The target is a Matrin-type domain-containing protein from Aegilops tauschii subsp. strangulata: SCQEFKCEICGNHSYWGRRAYERHFKEWRHQHGMRCLGIPNTKNFNEITSIKEATALWERIQAKQGQNKWRPDLEEEYEDKDGNIYNKKTYTDLQRQGLI

The starting binder is an antibody Fv: VH: DVQLQESGPSLVKPSQTLSLTCSVTGDSITSNVWSWIRKFPGNRLEYMGYVESPDSTYYNPSLKSRISITRDTSKNQYYLDLNSVTTEDTATYYCANFFLSYWGQGTLVTVSA VL: DIVLTQSPATLSVTPGNSVSLSCRASQSVGLAVHWYQQKSHESPRLLIKYATESVSGIPSRFRGRGRGTRFRLSINSVETEDFGMYFCQQMLQLPLTFGGGTKLEIK

Binder residues carry H: or L: for the heavy or light chain, numbered sequentially along each. Target residues have no prefix.

The site combines a helical stretch bearing W28, R29, H32, R35 and C36 with an acidic stretch from P72 to E79. The heavy chain centres on W28 and R29, the light-chain loops cover H32, R35, C36 and L74, and light-chain framework arginines face the acidic residues. All structures and binding verdicts here are computed, not measured. Each round tests swaps against the reference, the best design so far.

## Round 1

Rank L:M91L against the starting design: which is predicted to bind more strongly?

Neither; they look equivalent, so the reference stays. Leucine, like methionine, rests against H32, and the hydrogen bond to H32 comes from backbone that both residues share.

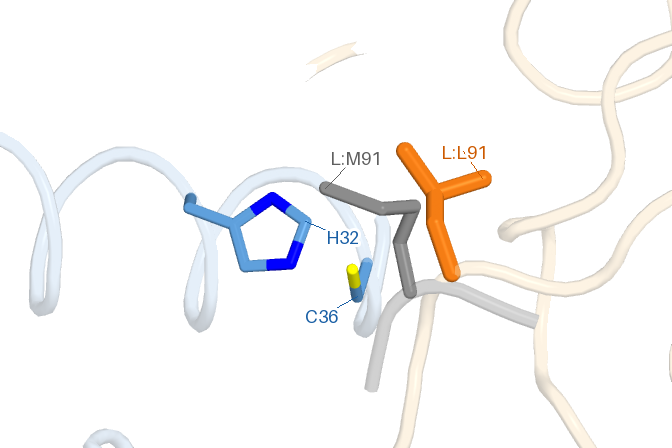
L:M91L near H32 and C36, with the old side chain gray, the new one orange and target residues blue. In every panel, a dashed line is a polar contact in that particular model; a bond that most other predictions lack is treated as absent in the text.

## Round 2

Is predicted binding preserved in H:S101D + L:G30L?

Preserved and greatly improved, making this the reference. Glycine only grazes C36, whereas leucine settles against it, and L:L92 joins in. H:S56 loses its hydrogen bond to R29, and neither H:S101 nor H:D101 has a lasting target contact. Better nonpolar cover for C36 is a plausible cause, though neither swap is tested alone.

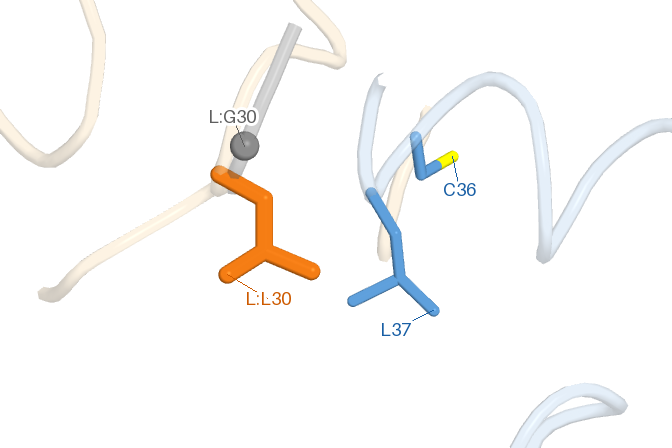
L:G30L beside target C36 and L37.

## Round 3

For binding, is H:F99N + L:E53Q an upgrade or a downgrade?

A predicted downgrade. The small, polar asparagine gives up the phenyl ring's contact with H32, and neutral glutamine gives up the salt bridge to R35. Either loss could account for the decline.

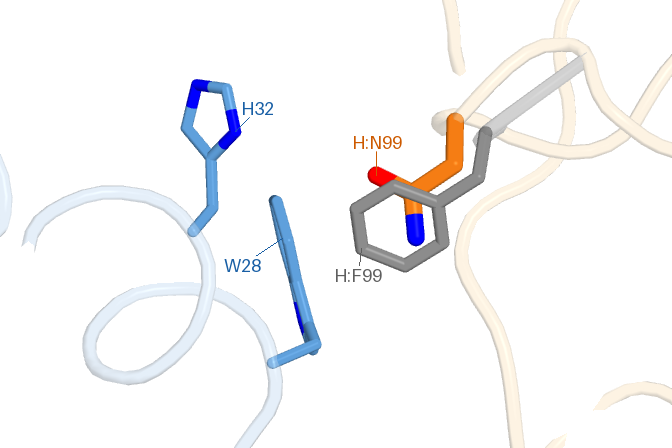
H:F99N with target W28 and H32.

## Round 4

Does H:E52R + H:F99N tend to improve or spoil binding?

It is predicted to spoil it badly, and no reliable pose emerges. In the reference, H:E52 hydrogen-bonds to W28 and forms a salt bridge with R29, while H:F99 touches H32. Arginine would bring a positive charge toward R29, so repulsion may compound the loss of the ring.

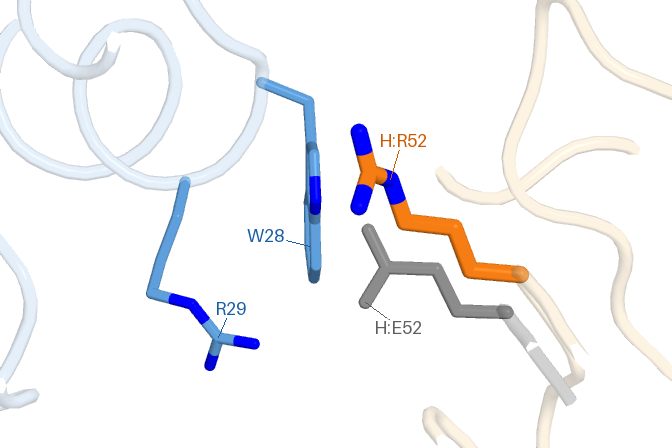
H:E52R with target W28 and R29.

## Round 5

Would you expect L:L30V + L:A32V to loosen the binder's hold?

Yes, the modelled hold loosens sharply. L:V32 still meets C36, but L:V30 only skims R35, C36 and G38. The binder shifts, losing hydrogen bonds from H:Y50 to R29, H:E52 to W28 and L:L31 to C36. Valine branches close to the backbone, which may suit this loop poorly at either position.

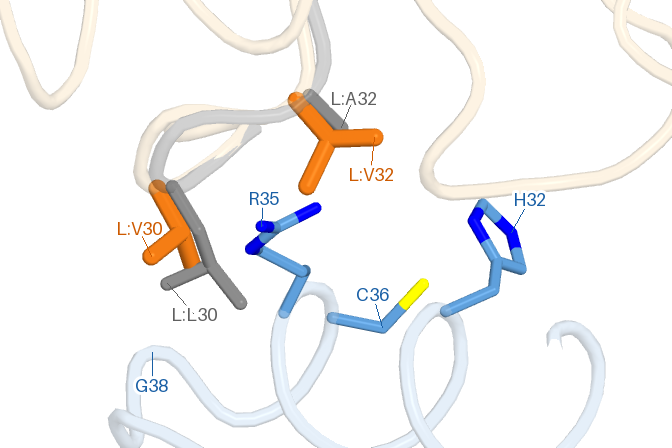
L:L30V + L:A32V near target H32, R35, C36 and G38, with the old binder laid onto the new pose.

## Round 6

Which is predicted to bind more strongly, H:F98V + L:M91L or the reference?

The variant appears stronger, and both swaps carry forward. Valine keeps the contact with W28, and leucine keeps those with H32. Since L:M91L makes no clear difference in round 1, H:F98V is the likelier contributor, although the background has changed. The contacts do not explain the gain: L:Y50 actually loses packing against C36, as does L:R65 against E77.

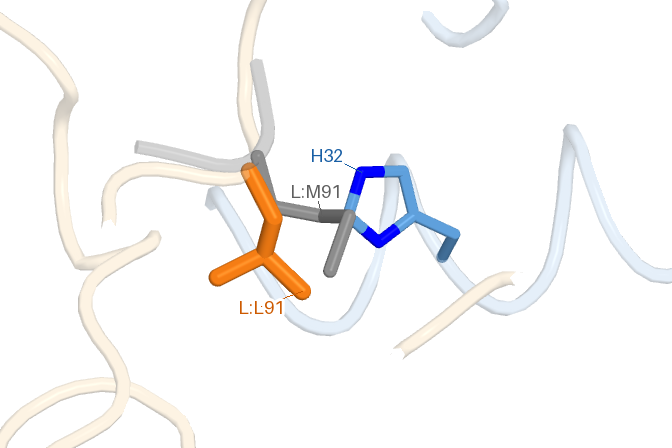
L:M91L next to target H32.

## Round 7

Does predicted binding survive H:E52Q + L:Y50R?

No, it is greatly reduced, and the binder cannot be placed with confidence. Glutamine removes the charge that pairs with R29. Arginine replaces a tyrosine that hydrogen-bonds to H32 and lies against R35, where another positive charge is probably unwelcome.

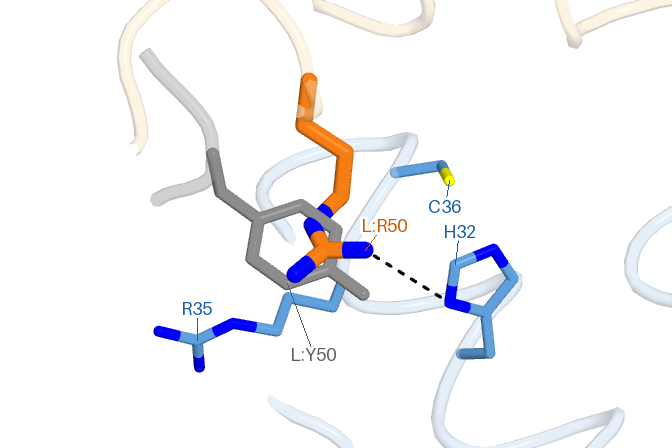
L:Y50R with target H32, R35 and C36.

## Round 8

Is L:L31W + L:K49D a step up or down for binding?

A step down, by prediction. Aspartate turns a like-charge encounter with R35 into a salt bridge, which looks helpful. Tryptophan, however, trades leucine's contact with L74 for C36, L37 and G38, and the hydrogen bonds from L:R65 to P72 and L:G66 to D73 disappear. Disturbing that stretch may cost more than the new bridge returns.

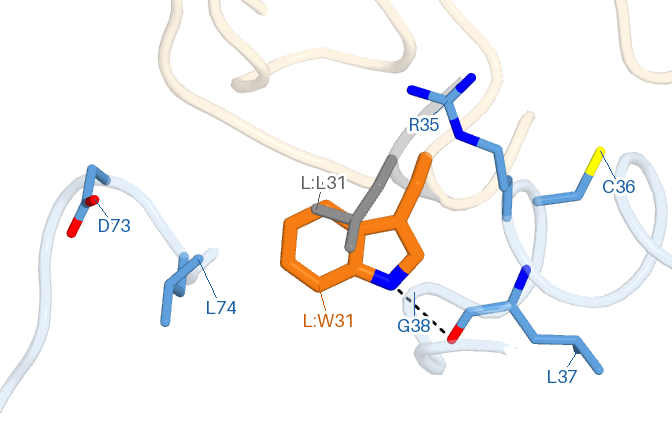
L:L31W among target C36, L37, G38, D73 and L74.

## Round 9

Is L:E53L + L:L91P likely to help or harm binding?

It harms predicted binding severely. Leucine cannot keep the salt bridge to R35. Proline retains the H32 contacts, but the binder moves, separating H:E52 from its packing on W28, L:L31 from L74 and L:T52 from D73. Both the missing charge and proline's constrained backbone could contribute.

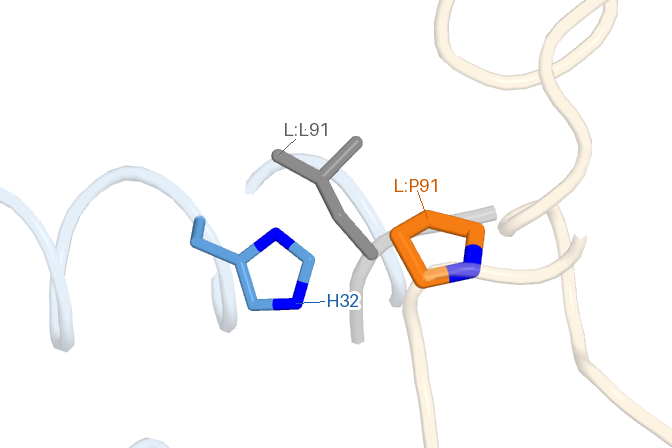
L:L91P beside target H32.

## Round 10

Should L:L96Y weaken the grip on the target?

No, the predicted grip tightens, and this becomes the reference. Leucine makes no lasting target contact, while the longer tyrosine just reaches H32. L:Y50 regains C36 and L:R70 gains a salt bridge to E79, although L:L91 stops packing against H32. With so light a direct touch, the benefit may come from small adjustments across the interface.

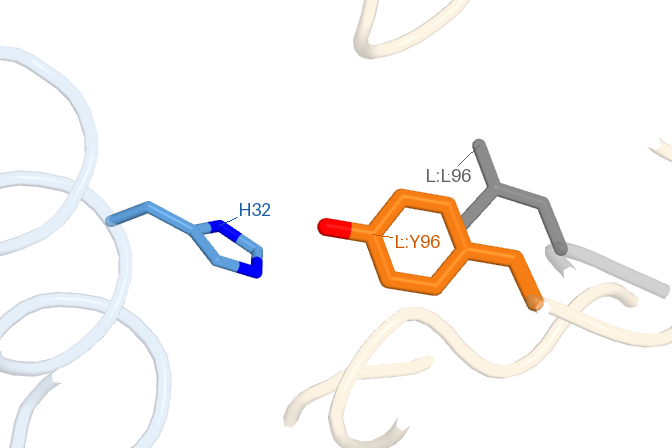
L:L96Y with target H32.

## Round 11

Rank L:Y50H + L:E53Q against the reference: which should bind more strongly?

The reference is predicted to. Histidine stays against R35 but lacks tyrosine's hydrogen bond to H32 and its packing with H32 and C36. Glutamine again forfeits the R35 salt bridge, and L:L31 leaves L74. The two swaps' shares cannot be separated.

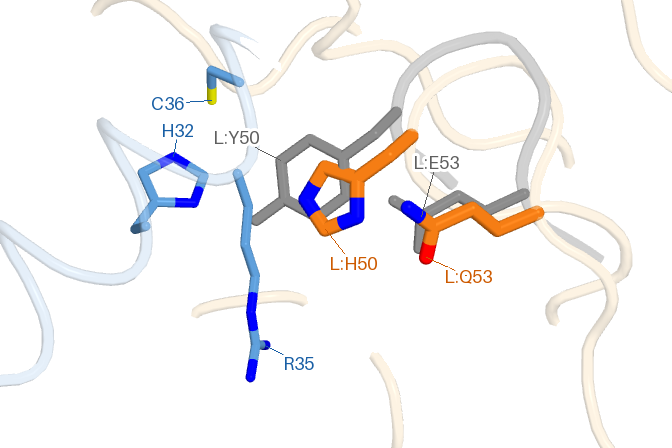
L:Y50H + L:E53Q facing target H32, R35 and C36.

## Round 12

Is modelled binding maintained with L:L30M + L:L91F?

No, it falls steeply. Methionine lies against L37 instead of C36, while phenylalanine keeps the backbone hydrogen bond to H32 and adds packing there. Lost cover on C36 or crowding by the ring may matter, but these modest contact changes do not explain so large a drop.

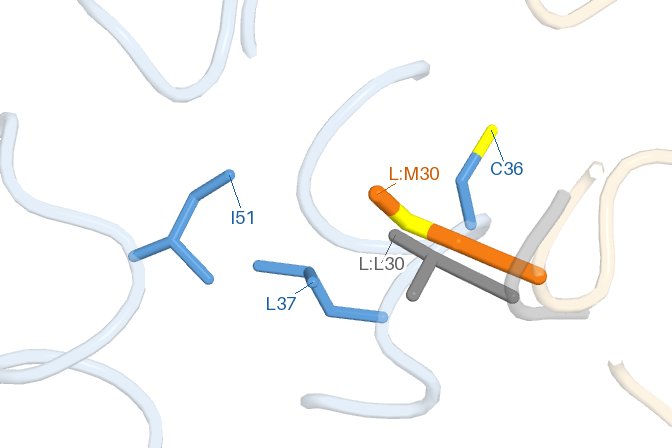
L:L30M near target C36, L37 and I51.

## Round 13

Does H:F99Y + L:Y50A upgrade or downgrade binding?

It is a large predicted downgrade. H:Y99 keeps the ring contacts and adds a hydrogen bond to the W28 backbone. Alanine, though, touches only R35, abandoning H32 and C36. The L:E53 salt bridge and the packing of H:E52 against W28 also go. The new hydrogen bond apparently cannot repay these losses.

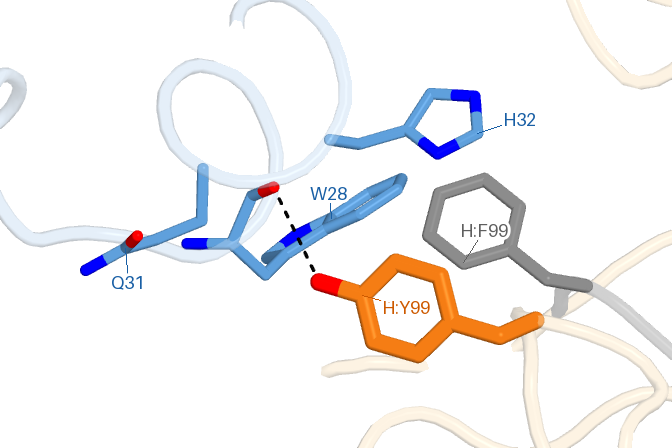
H:F99Y with target W28, Q31 and H32.

## Round 14

Would H:F99Y + L:L92G improve binding or spoil it?

It is expected to spoil it. Tyrosine again bonds to the W28 backbone, and H:E52 again loses its packing there. Glycine removes the leucine side chain resting on C36. That lost cover may be responsible, but H:F99Y is never tested alone and could carry its own cost.

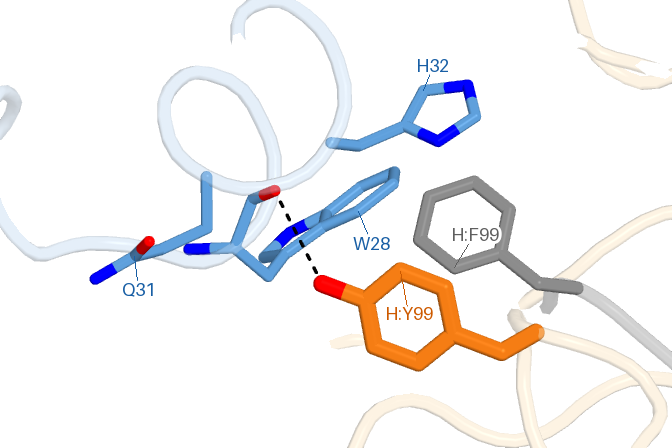
H:F99Y alongside target W28, Q31 and H32.

## Round 15

Would you expect L:Y50W to loosen the hold?

Yes, the computed hold loosens. Tryptophan still spans H32, R35 and C36, but the hydrogen bond to H32 is gone and L:L31 slips off L74. This single swap suggests that an aromatic surface is not enough, and that tyrosine's size and hydroxyl matter.

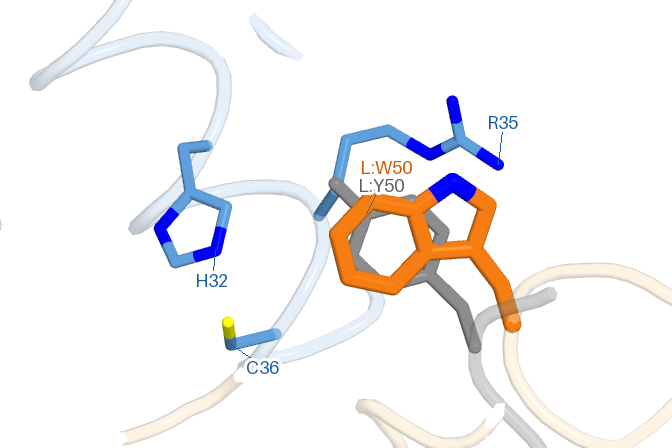
L:Y50W against target H32, R35 and C36.

## Round 16

Between L:L31E and the reference, which is the stronger predicted binder?

The reference, by far. Glutamate preserves the backbone hydrogen bond with C36 but loses L74, and L:R65 and L:R67 lose their hydrogen bonds to the P72 and L74 backbones. New packing elsewhere does not compensate. As in round 8, leucine's fit against L74 seems important, and a negative charge near the acidic stretch may add a penalty.

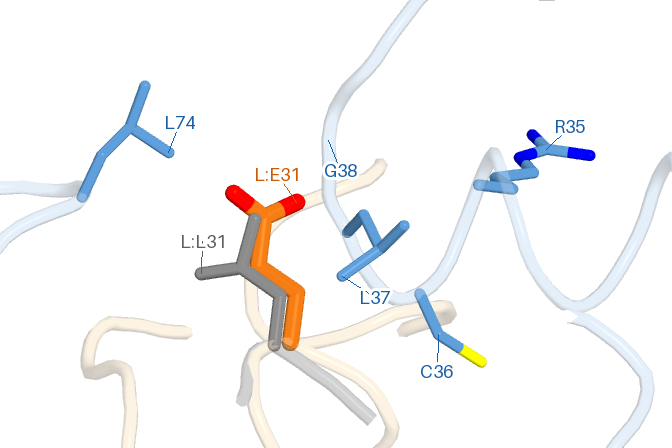
L:L31E among target R35, C36, L37, G38 and L74.

## Round 17

Is predicted binding preserved in H:Y50E + L:Y50E?

No, it is much reduced, with no trustworthy pose. In the reference, H:Y50 engages W28 and R29, and L:Y50 engages H32, R35 and C36. Glutamate might seem a natural partner for those arginines, but charge apparently cannot replace the two tyrosines' packing and hydrogen bonds.

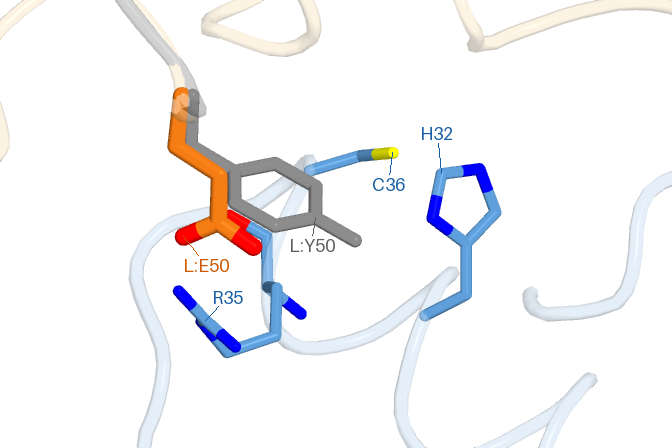
L:Y50E near target H32, R35 and C36, with the variant laid onto the earlier design's pose.

## Round 18

For binding, is H:E52Y + L:L30I an upgrade or a downgrade?

A predicted downgrade. Tyrosine still leans on W28 but loses glutamate's hydrogen bond to it and the salt bridge with R29. Isoleucine, like methionine earlier, meets L37 instead of C36. Either change could be responsible.

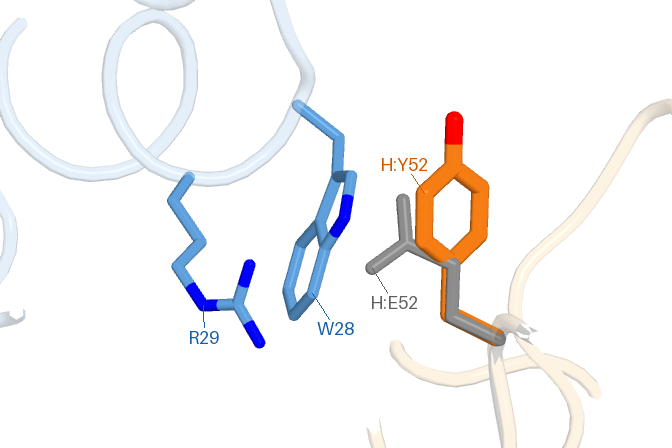
H:E52Y beside target W28 and R29.

## What the predictions favor

The best design comes from round 10 and carries H:F98V + H:S101D + L:G30L + L:M91L + L:L96Y. It is predicted to bind far more strongly than the start: VH: DVQLQESGPSLVKPSQTLSLTCSVTGDSITSNVWSWIRKFPGNRLEYMGYVESPDSTYYNPSLKSRISITRDTSKNQYYLDLNSVTTEDTATYYCANVFLDYWGQGTLVTVSA VL: DIVLTQSPATLSVTPGNSVSLSCRASQSVLLAVHWYQQKSHESPRLLIKYATESVSGIPSRFRGRGRGTRFRLSINSVETEDFGMYFCQQLLQLPYTFGGGTKLEIK

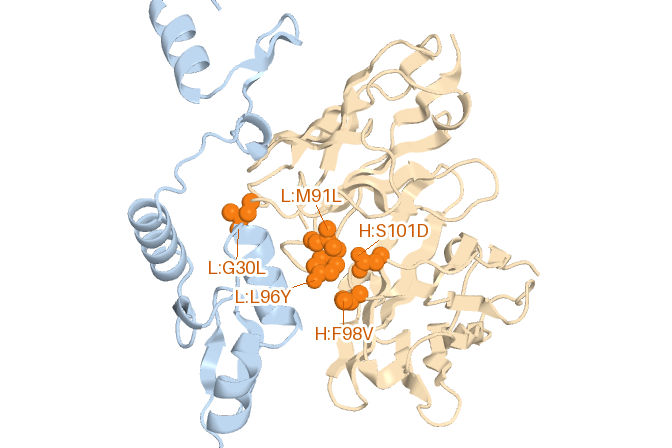
The final complex, with the target pale blue, the binder pale orange and side chains that differ from the start as orange spheres.

Around W28 and R29, the predictions favor ring contacts from H:Y50 and H:F99, a compact hydrophobic H:V98, and an acidic H:E52 that engages both target residues. Around H32 and R35, they favor tyrosines at L:50 and L:96 and a negative charge at L:53. C36 and L74 appear to want nonpolar cover from leucines at L:30, L:31 and L:92, beside a small L:A32. The framework arginines L:R65, L:R67, L:R70 and L:R72 complement the acidic stretch, though no round varies them.

The clearest evidence is for L:L31, L:Y50 and L:Y96, each isolated by a single swap; most other preferences rest on pairs. The predictions discourage removing the acidic partners of R29 and R35, facing those residues with new arginines, replacing L:Y50, or putting bulk or negative charge at L:31. They favor an added contact when the surrounding hydrogen bonds and packing largely survive it.